Student: How does a binder hold on to a mostly helical patch where greasy methionine and leucine side chains lie among charged glutamates and arginines? That is the problem posed by this site on an EthD domain-containing protein from Pseudomonadota. The binder is a nanobody.

Target: MSVSYFIRYEGEPEDAERFFSHYRTQHAAIMRQYPGIRACKLHHPVPWNDPVNVNKDRVLVLAELVFDDIDALNGALNAEIRMMSREDFLNFPKIIDGKISHLAVETETVF

Starting nanobody: DVQLQASGGGSVQAGGSLRLSCVASQNIEDIDYMGWYRQVPGSQRERVALIMGGNTFYAGSVEGRFTISRDNAKNSIYLQMNNLKPEDSAVYYCRAFNFAIYWGQGTQVTVSS

Predicted starting complex, target first:
Amino acid sequence: MSVSYFIRYEGEPEDAERFFSHYRTQHAAIMRQYPGIRACKLHHPVPWNDPVNVNKDRVLVLAELVFDDIDALNGALNAEIRMMSREDFLNFPKIIDGKISHLAVETETVF
Amino acid sequence: DVQLQASGGGSVQAGGSLRLSCVASQNIEDIDYMGWYRQVPGSQRERVALIMGGNTFYAGSVEGRFTISRDNAKNSIYLQMNNLKPEDSAVYYCRAFNFAIYWGQGTQVTVSS
Repeated sequence: MSVSYFIRYEGEPEDAERFFSHYRTQHAAIMRQYPGIRACKLHHPVPWNDPVNVNKDRVLVLAELVFDDIDALNGALNAEIRMMSREDFLNFPKIIDGKISHLAVETETVF
Repeated sequence: DVQLQASGGGSVQAGGSLRLSCVASQNIEDIDYMGWYRQVPGSQRERVALIMGGNTFYAGSVEGRFTISRDNAKNSIYLQMNNLKPEDSAVYYCRAFNFAIYWGQGTQVTVSS
């Protein structure tokens, strides 16, 4: 089963255009060097109509790094290049009330 | 704010050994990574060794001769430098990253032919 590393961004960036431009260019160039990485996907929230009263989550963006398995993910996170991706966060615009959280998942296709 | 104090430099003949120490002002288990850099006059600082969690990484010029290590109880990292060469002569700096980049004061290493 494939493994995904999700990075959940909360908050309001002072410059959203610069935040995403930097992510798509400089930050992505660093992440392309992760051993075993297959894809980097940005999941932008959209408004939707839901006929039932569900709890709607609020995120700035949900990023997904795709790997073939947990060994590939662990290999990438423990590679020297991870230092550069961590330091690159200094180059993003400030995020008001910013929080970043991380989750690794196995993807099971049920149908 | 992380404060770093490097020590252990000195003079040694080629083929000799030195051990550098770097003490951090906070729990190093809370620091993303730490490393050793060196600089000769007129050049940029170059990374020599890096420790990130349980992983170590080395510049090609020192691999097999230098060993970076960590002692969480002493909030310290070390650089064991074996088979030293004159080209290893430099000021050595400890560096840490934890939301920002922090540098220690340098410690001079001088290797004589």

Tutor: It has to cover the nonpolar surface while giving the charges partners. All the structures and outcomes here are computed, and none is measured. Numbering runs sequentially along each chain, without an antibody scheme. Each mutant is compared with the incumbent, the best design so far.

Student: The binder's N55, in CDR2, rests against the target's N78 and hydrogen-bonds to it. Is N55V worth pursuing for binding?

Tutor: No, it is predicted to bind worse. Valine still touches N78, but its side chain cannot hydrogen-bond, which probably explains the loss. A new contact between the binder's F99 and the target's F89 does not make up for it.

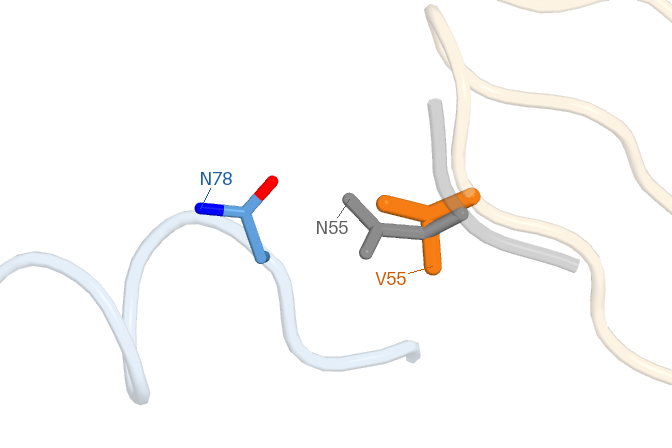
The N55V swap beside target N78, with the old side chain gray, the new one orange and the target blue. Each close-up shows one of several predicted models, with close polar atoms joined by dashes; only those that persist from model to model count as bonds in the text.

Student: In CDR1, Y33 lies against the target's M83 and E87 and hydrogen-bonds to E87. Might Y33R be expected to bind more poorly?

Tutor: Yes, much more poorly, and the mutant has no reliable modelled placement. Arginine could in principle pair with E87, but it likely makes a poor substitute for a ring against M83, and it brings positive charge near the target's R86.

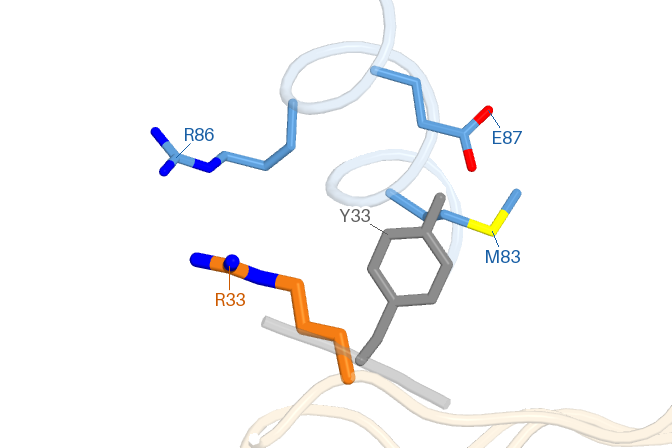
Y33R laid onto the earlier design's pose, with target M83, R86 and E87.

Student: F97, in CDR3, contacts the target's R86, E87 and L90. I only have budget for mutants that improve binding. Does F97N qualify?

Tutor: It doesn't; predicted binding falls sharply, and the way the proteins meet becomes uncertain. A small amide presumably cannot cover L90 and the carbon stems of the charged residues as a phenyl ring does.

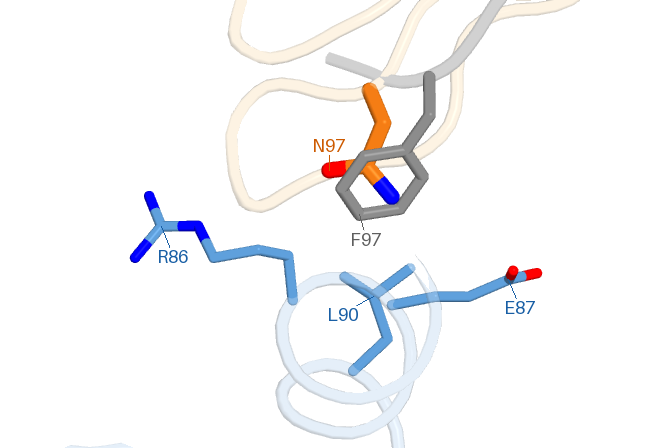
The F97N swap with target R86, E87 and L90.

Student: Is F97I, at the same spot, a stronger binder?

Tutor: No, it is modelled as weaker. Isoleucine touches the target's M83 and E87 but misses R86 and L90. The neighbours adjust: the binder's Y33 trades its E87 contacts for R86, its N98 backbone hydrogen-bonds to R86, its I101 reaches E87, and its M52 leaves R82. Being nonpolar seems insufficient without the ring's reach.

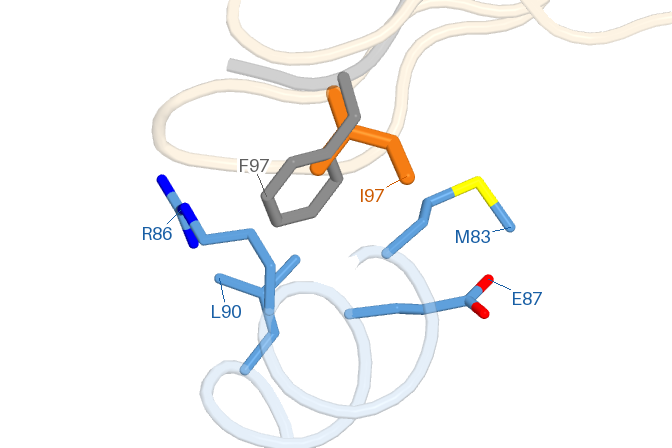
The F97I swap with target M83, R86, E87 and L90.

Student: Back to Y33, with its hold on the target's M83 and E87. Would the nanobody bind better or worse after Y33W?

Tutor: Neither, it should be similar. Tryptophan keeps those contacts, including the hydrogen bond, and adds R86. The binder's F57 gains M83 while its M52 loses R82. Another aromatic ring appears acceptable, but the starting design remains the incumbent.

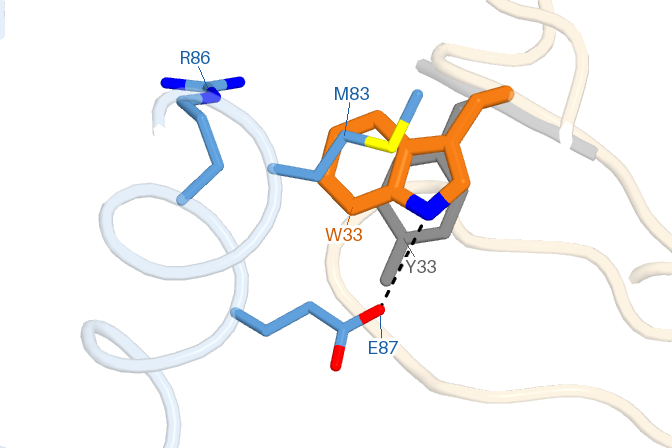
The Y33W swap with target M83, R86 and E87.

Student: F57, in CDR2, sits against the target's A79 and E80. True or false: relative to the incumbent, F57Y would favor binding.

Tutor: False; it is predicted to disfavor binding. Tyrosine keeps both contacts and hydrogen-bonds to the backbone of the target's N78, while the binder's M52 loses R82. Perhaps accommodating the hydroxyl costs more than the bond returns, though the contacts don't settle it.

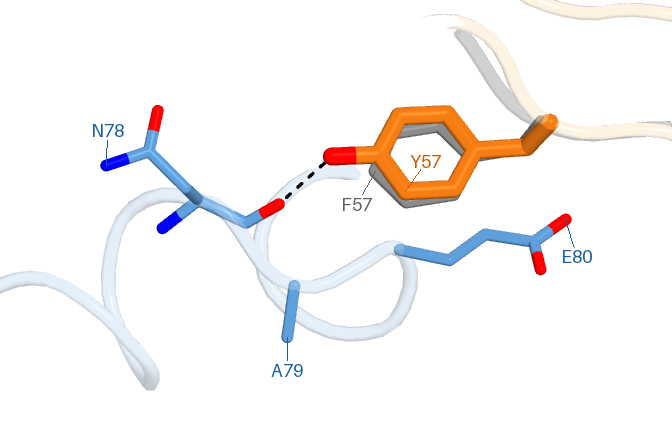
The F57Y swap with target N78, A79 and E80.

Student: Is it worth pursuing N55H, which replaces the asparagine bonded to the target's N78?

Tutor: No, the prediction is for poorer binding. Histidine touches N78 but, like valine, makes no hydrogen bond to it. That suggests the geometry of the amide matters, beyond simply being polar.

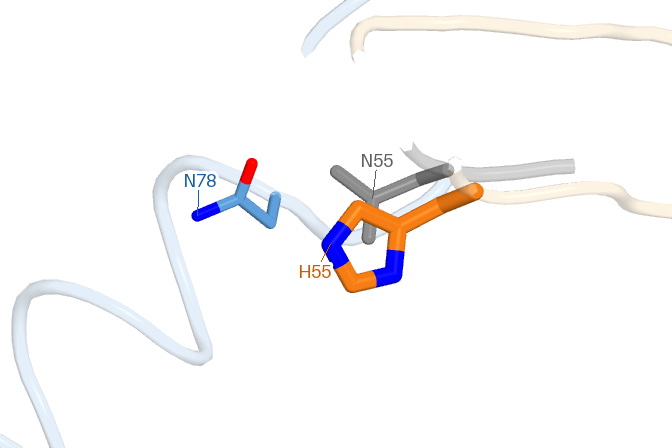
The N55H swap with target N78.

Student: Might F57I, changing the ring on the target's A79 and E80, be expected to weaken binding?

Tutor: Yes, far poorer binding is expected, with no trustworthy arrangement of the complex. A short, branched side chain probably cannot replace the flat face. Given the tyrosine result, an unadorned phenyl ring seems to suit this spot.

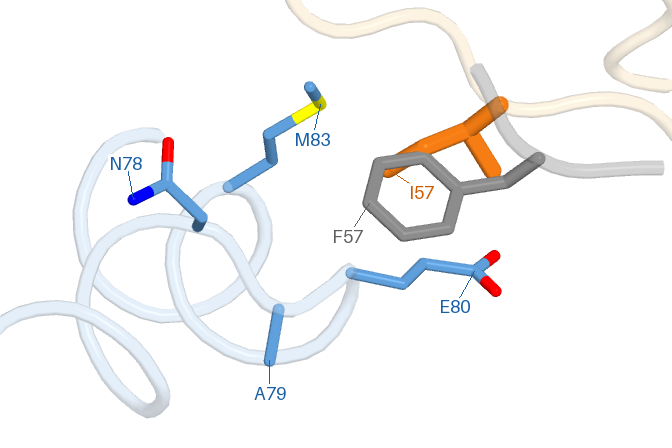
The F57I swap with target N78, A79, E80 and M83.

Student: L50, in CDR2, touches the target's M83. Does L50A earn a place in my budget?

Tutor: It does; predicted binding goes up, and this becomes the incumbent. Alanine still touches M83, the binder's F57 now reaches M83 too, and its framework R47 nestles against E80, already its salt-bridge partner. Removing bulk may let the neighbours settle closer.

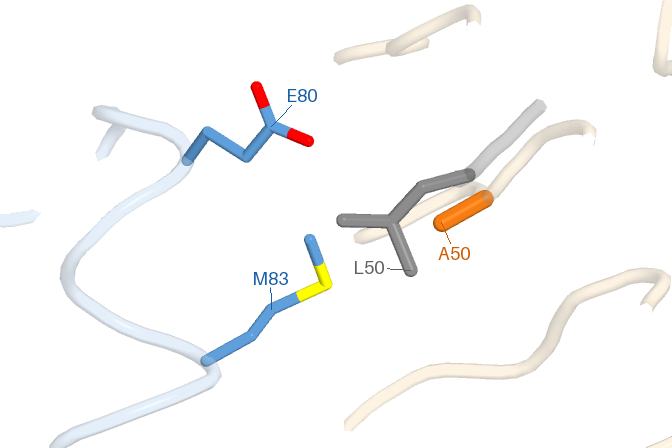
The L50A swap with target E80 and M83.

Student: F99, in CDR3, only grazes the target's R86 and L90. On top of L50A, does F99G make a stronger binder?

Tutor: Yes, stronger in the predictions, so L50A+F99G takes over. Glycine just brushes L90, and no new contact explains the gain. Possibly the loop sits more comfortably with a flexible residue in place of a little-used ring.

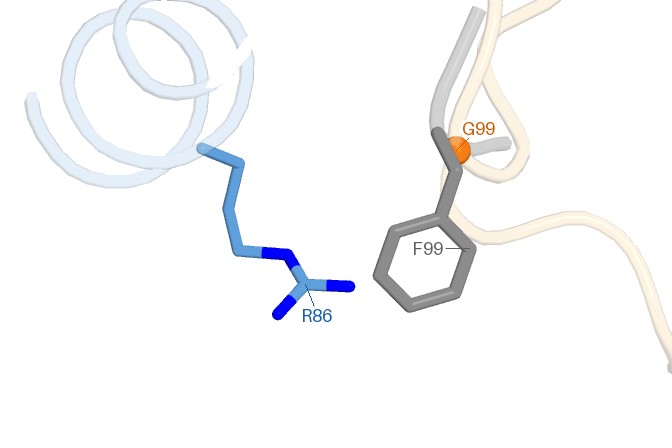
The F99G swap with target R86.

Student: In this incumbent, F97 still spans the target's R86, E87 and L90. Would binding be better or worse after F97V?

Tutor: Worse, according to the modelling. Valine retains only E87. Like isoleucine, it appears too short to bridge R86 and L90.

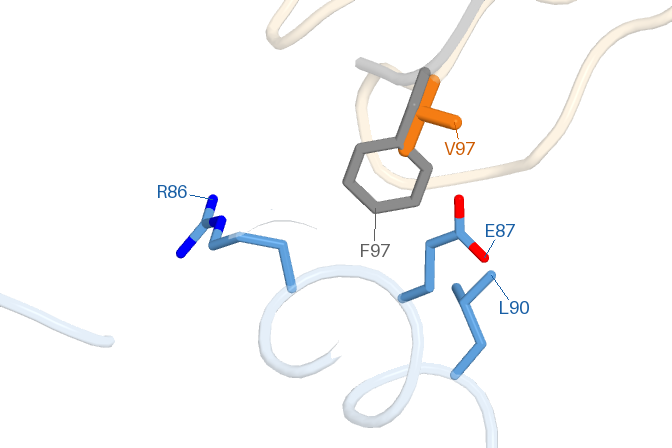
The F97V swap with target R86, E87 and L90.

Student: Y33 now leans on the target's M83 and E87, hydrogen-bonding to E87 and to the M83 backbone. True or false: Y33F would favor binding.

Tutor: True, as computed, and the incumbent is now L50A+F99G+Y33F. Phenylalanine gives up the hydrogen bonds but lies against M83, R86 and E87. Together with the tryptophan and arginine results, this suggests the aromatic face is what counts. A hydroxyl must shed water to enter an interface, and its bonds may not repay that cost here.

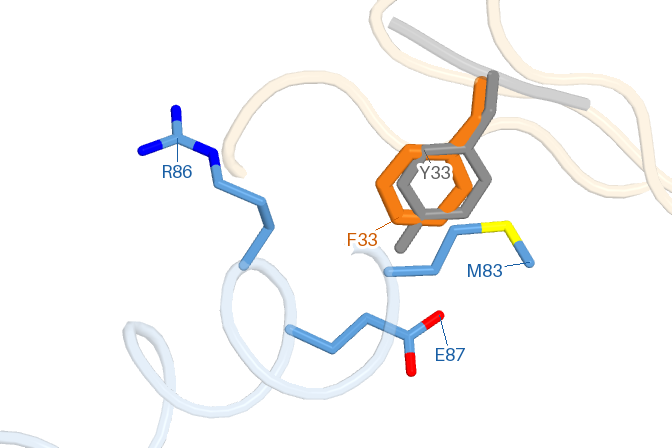
The Y33F swap with target M83, R86 and E87.

Student: Is F97Q worth pursuing, putting glutamine where the ring meets the target's R86, E87 and L90?

Tutor: No, it is predicted to bind far worse, and no dependable bound structure emerges. Glutamine is longer than asparagine, but its polar tip is probably just as ill suited to covering L90.

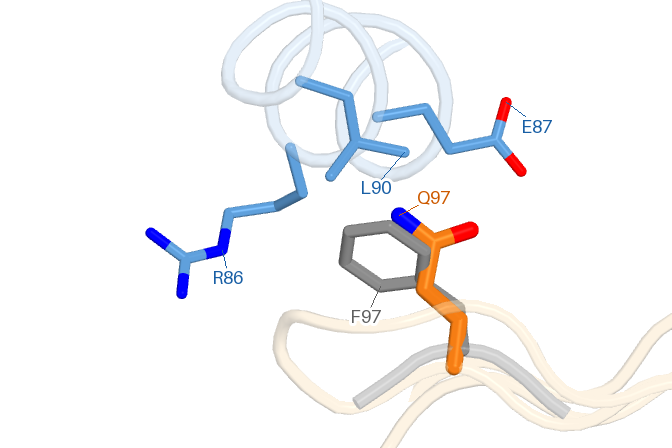
F97Q laid onto the earlier design's pose, with target R86, E87 and L90.

Student: R95, in CDR3, forms a salt bridge with the target's E87. Should I expect R95H to bind more poorly?

Tutor: Yes, a large drop is expected, and the nanobody's position becomes doubtful. Histidine is shorter and mostly uncharged at neutral pH, so it likely leaves E87 without its charged partner.

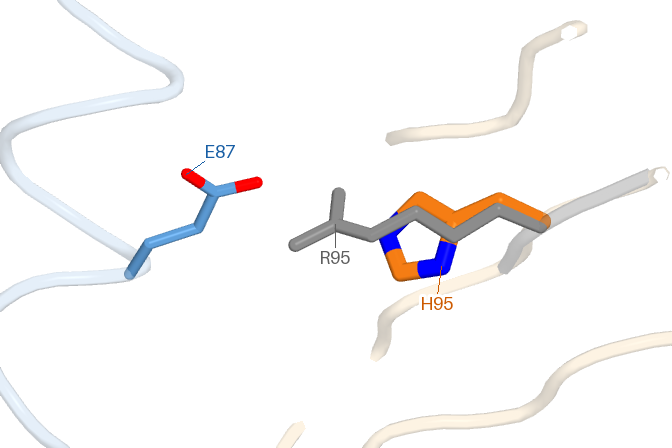
R95H laid onto the earlier design's pose, with target E87.

Student: F97H puts a different ring against the target's R86, E87 and L90. Does that qualify for my budget?

Tutor: It doesn't; computed binding drops steeply, without a convincing fit to inspect. Histidine's ring is smaller and more polar, which suggests that aromatic character alone is not enough.

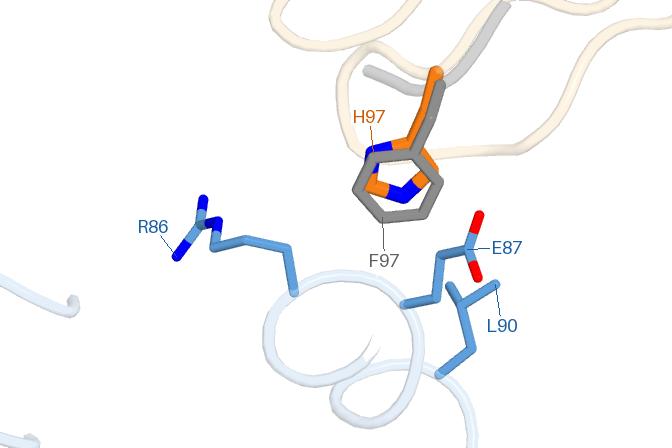
F97H laid onto the earlier design's pose, with target R86, E87 and L90.

Student: Is F97E, with an acid facing that same trio of target residues, a stronger binder?

Tutor: No, it is predicted to be much weaker, and its placement is unresolved. Glutamate might pair with R86, but it would also sit near the like charge of E87 and, as with the other polar swaps, offer L90 little cover.

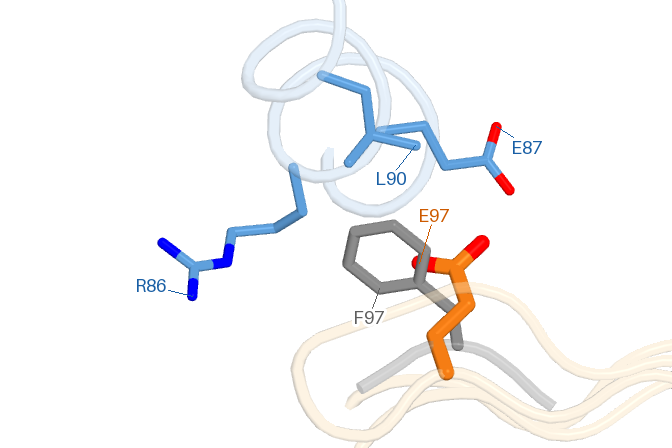
F97E laid onto the earlier design's pose, with target R86, E87 and L90.

Student: Which design comes out best overall?

Tutor: Y33F+L50A+F99G, predicted to bind far better than the start, with a confidently modelled interface.

Final nanobody: DVQLQASGGGSVQAGGSLRLSCVASQNIEDIDFMGWYRQVPGSQRERVAAIMGGNTFYAGSVEGRFTISRDNAKNSIYLQMNNLKPEDSAVYYCRAFNGAIYWGQGTQVTVSS

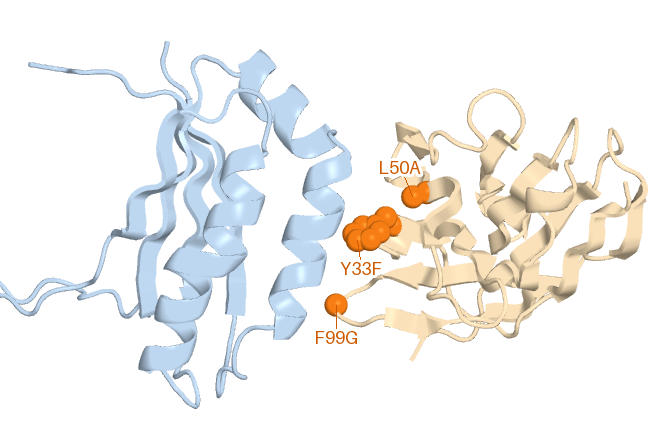
The whole final complex, with the target pale blue, the binder pale orange and side chains that differ from the start as orange spheres.

Student: So what does this target want from a binder?

Tutor: The predictions favor plain phenyl rings at binder positions 33, 57 and 97. F33 and F57 share the target's M83, F57 also covers A79 and E80, and F97 spans R86, E87 and L90. They favor small residues at 50 and 99, asparagine at 55 to bond with the target's N78, and arginine at 95 to pair with E87. The binder's D32 and R47 form salt bridges with R86 and E80, and its M52 and I101 add nonpolar contact, though no swap tests those positions.

The predictions argue against polar or shorter aliphatic side chains at 97, isoleucine at 57, arginine at 33, and histidine at 55 or 95. They also warn against judging a swap by hydrogen bonds alone, since at both 33 and 57 phenylalanine comes out ahead of a hydrogen-bonding tyrosine.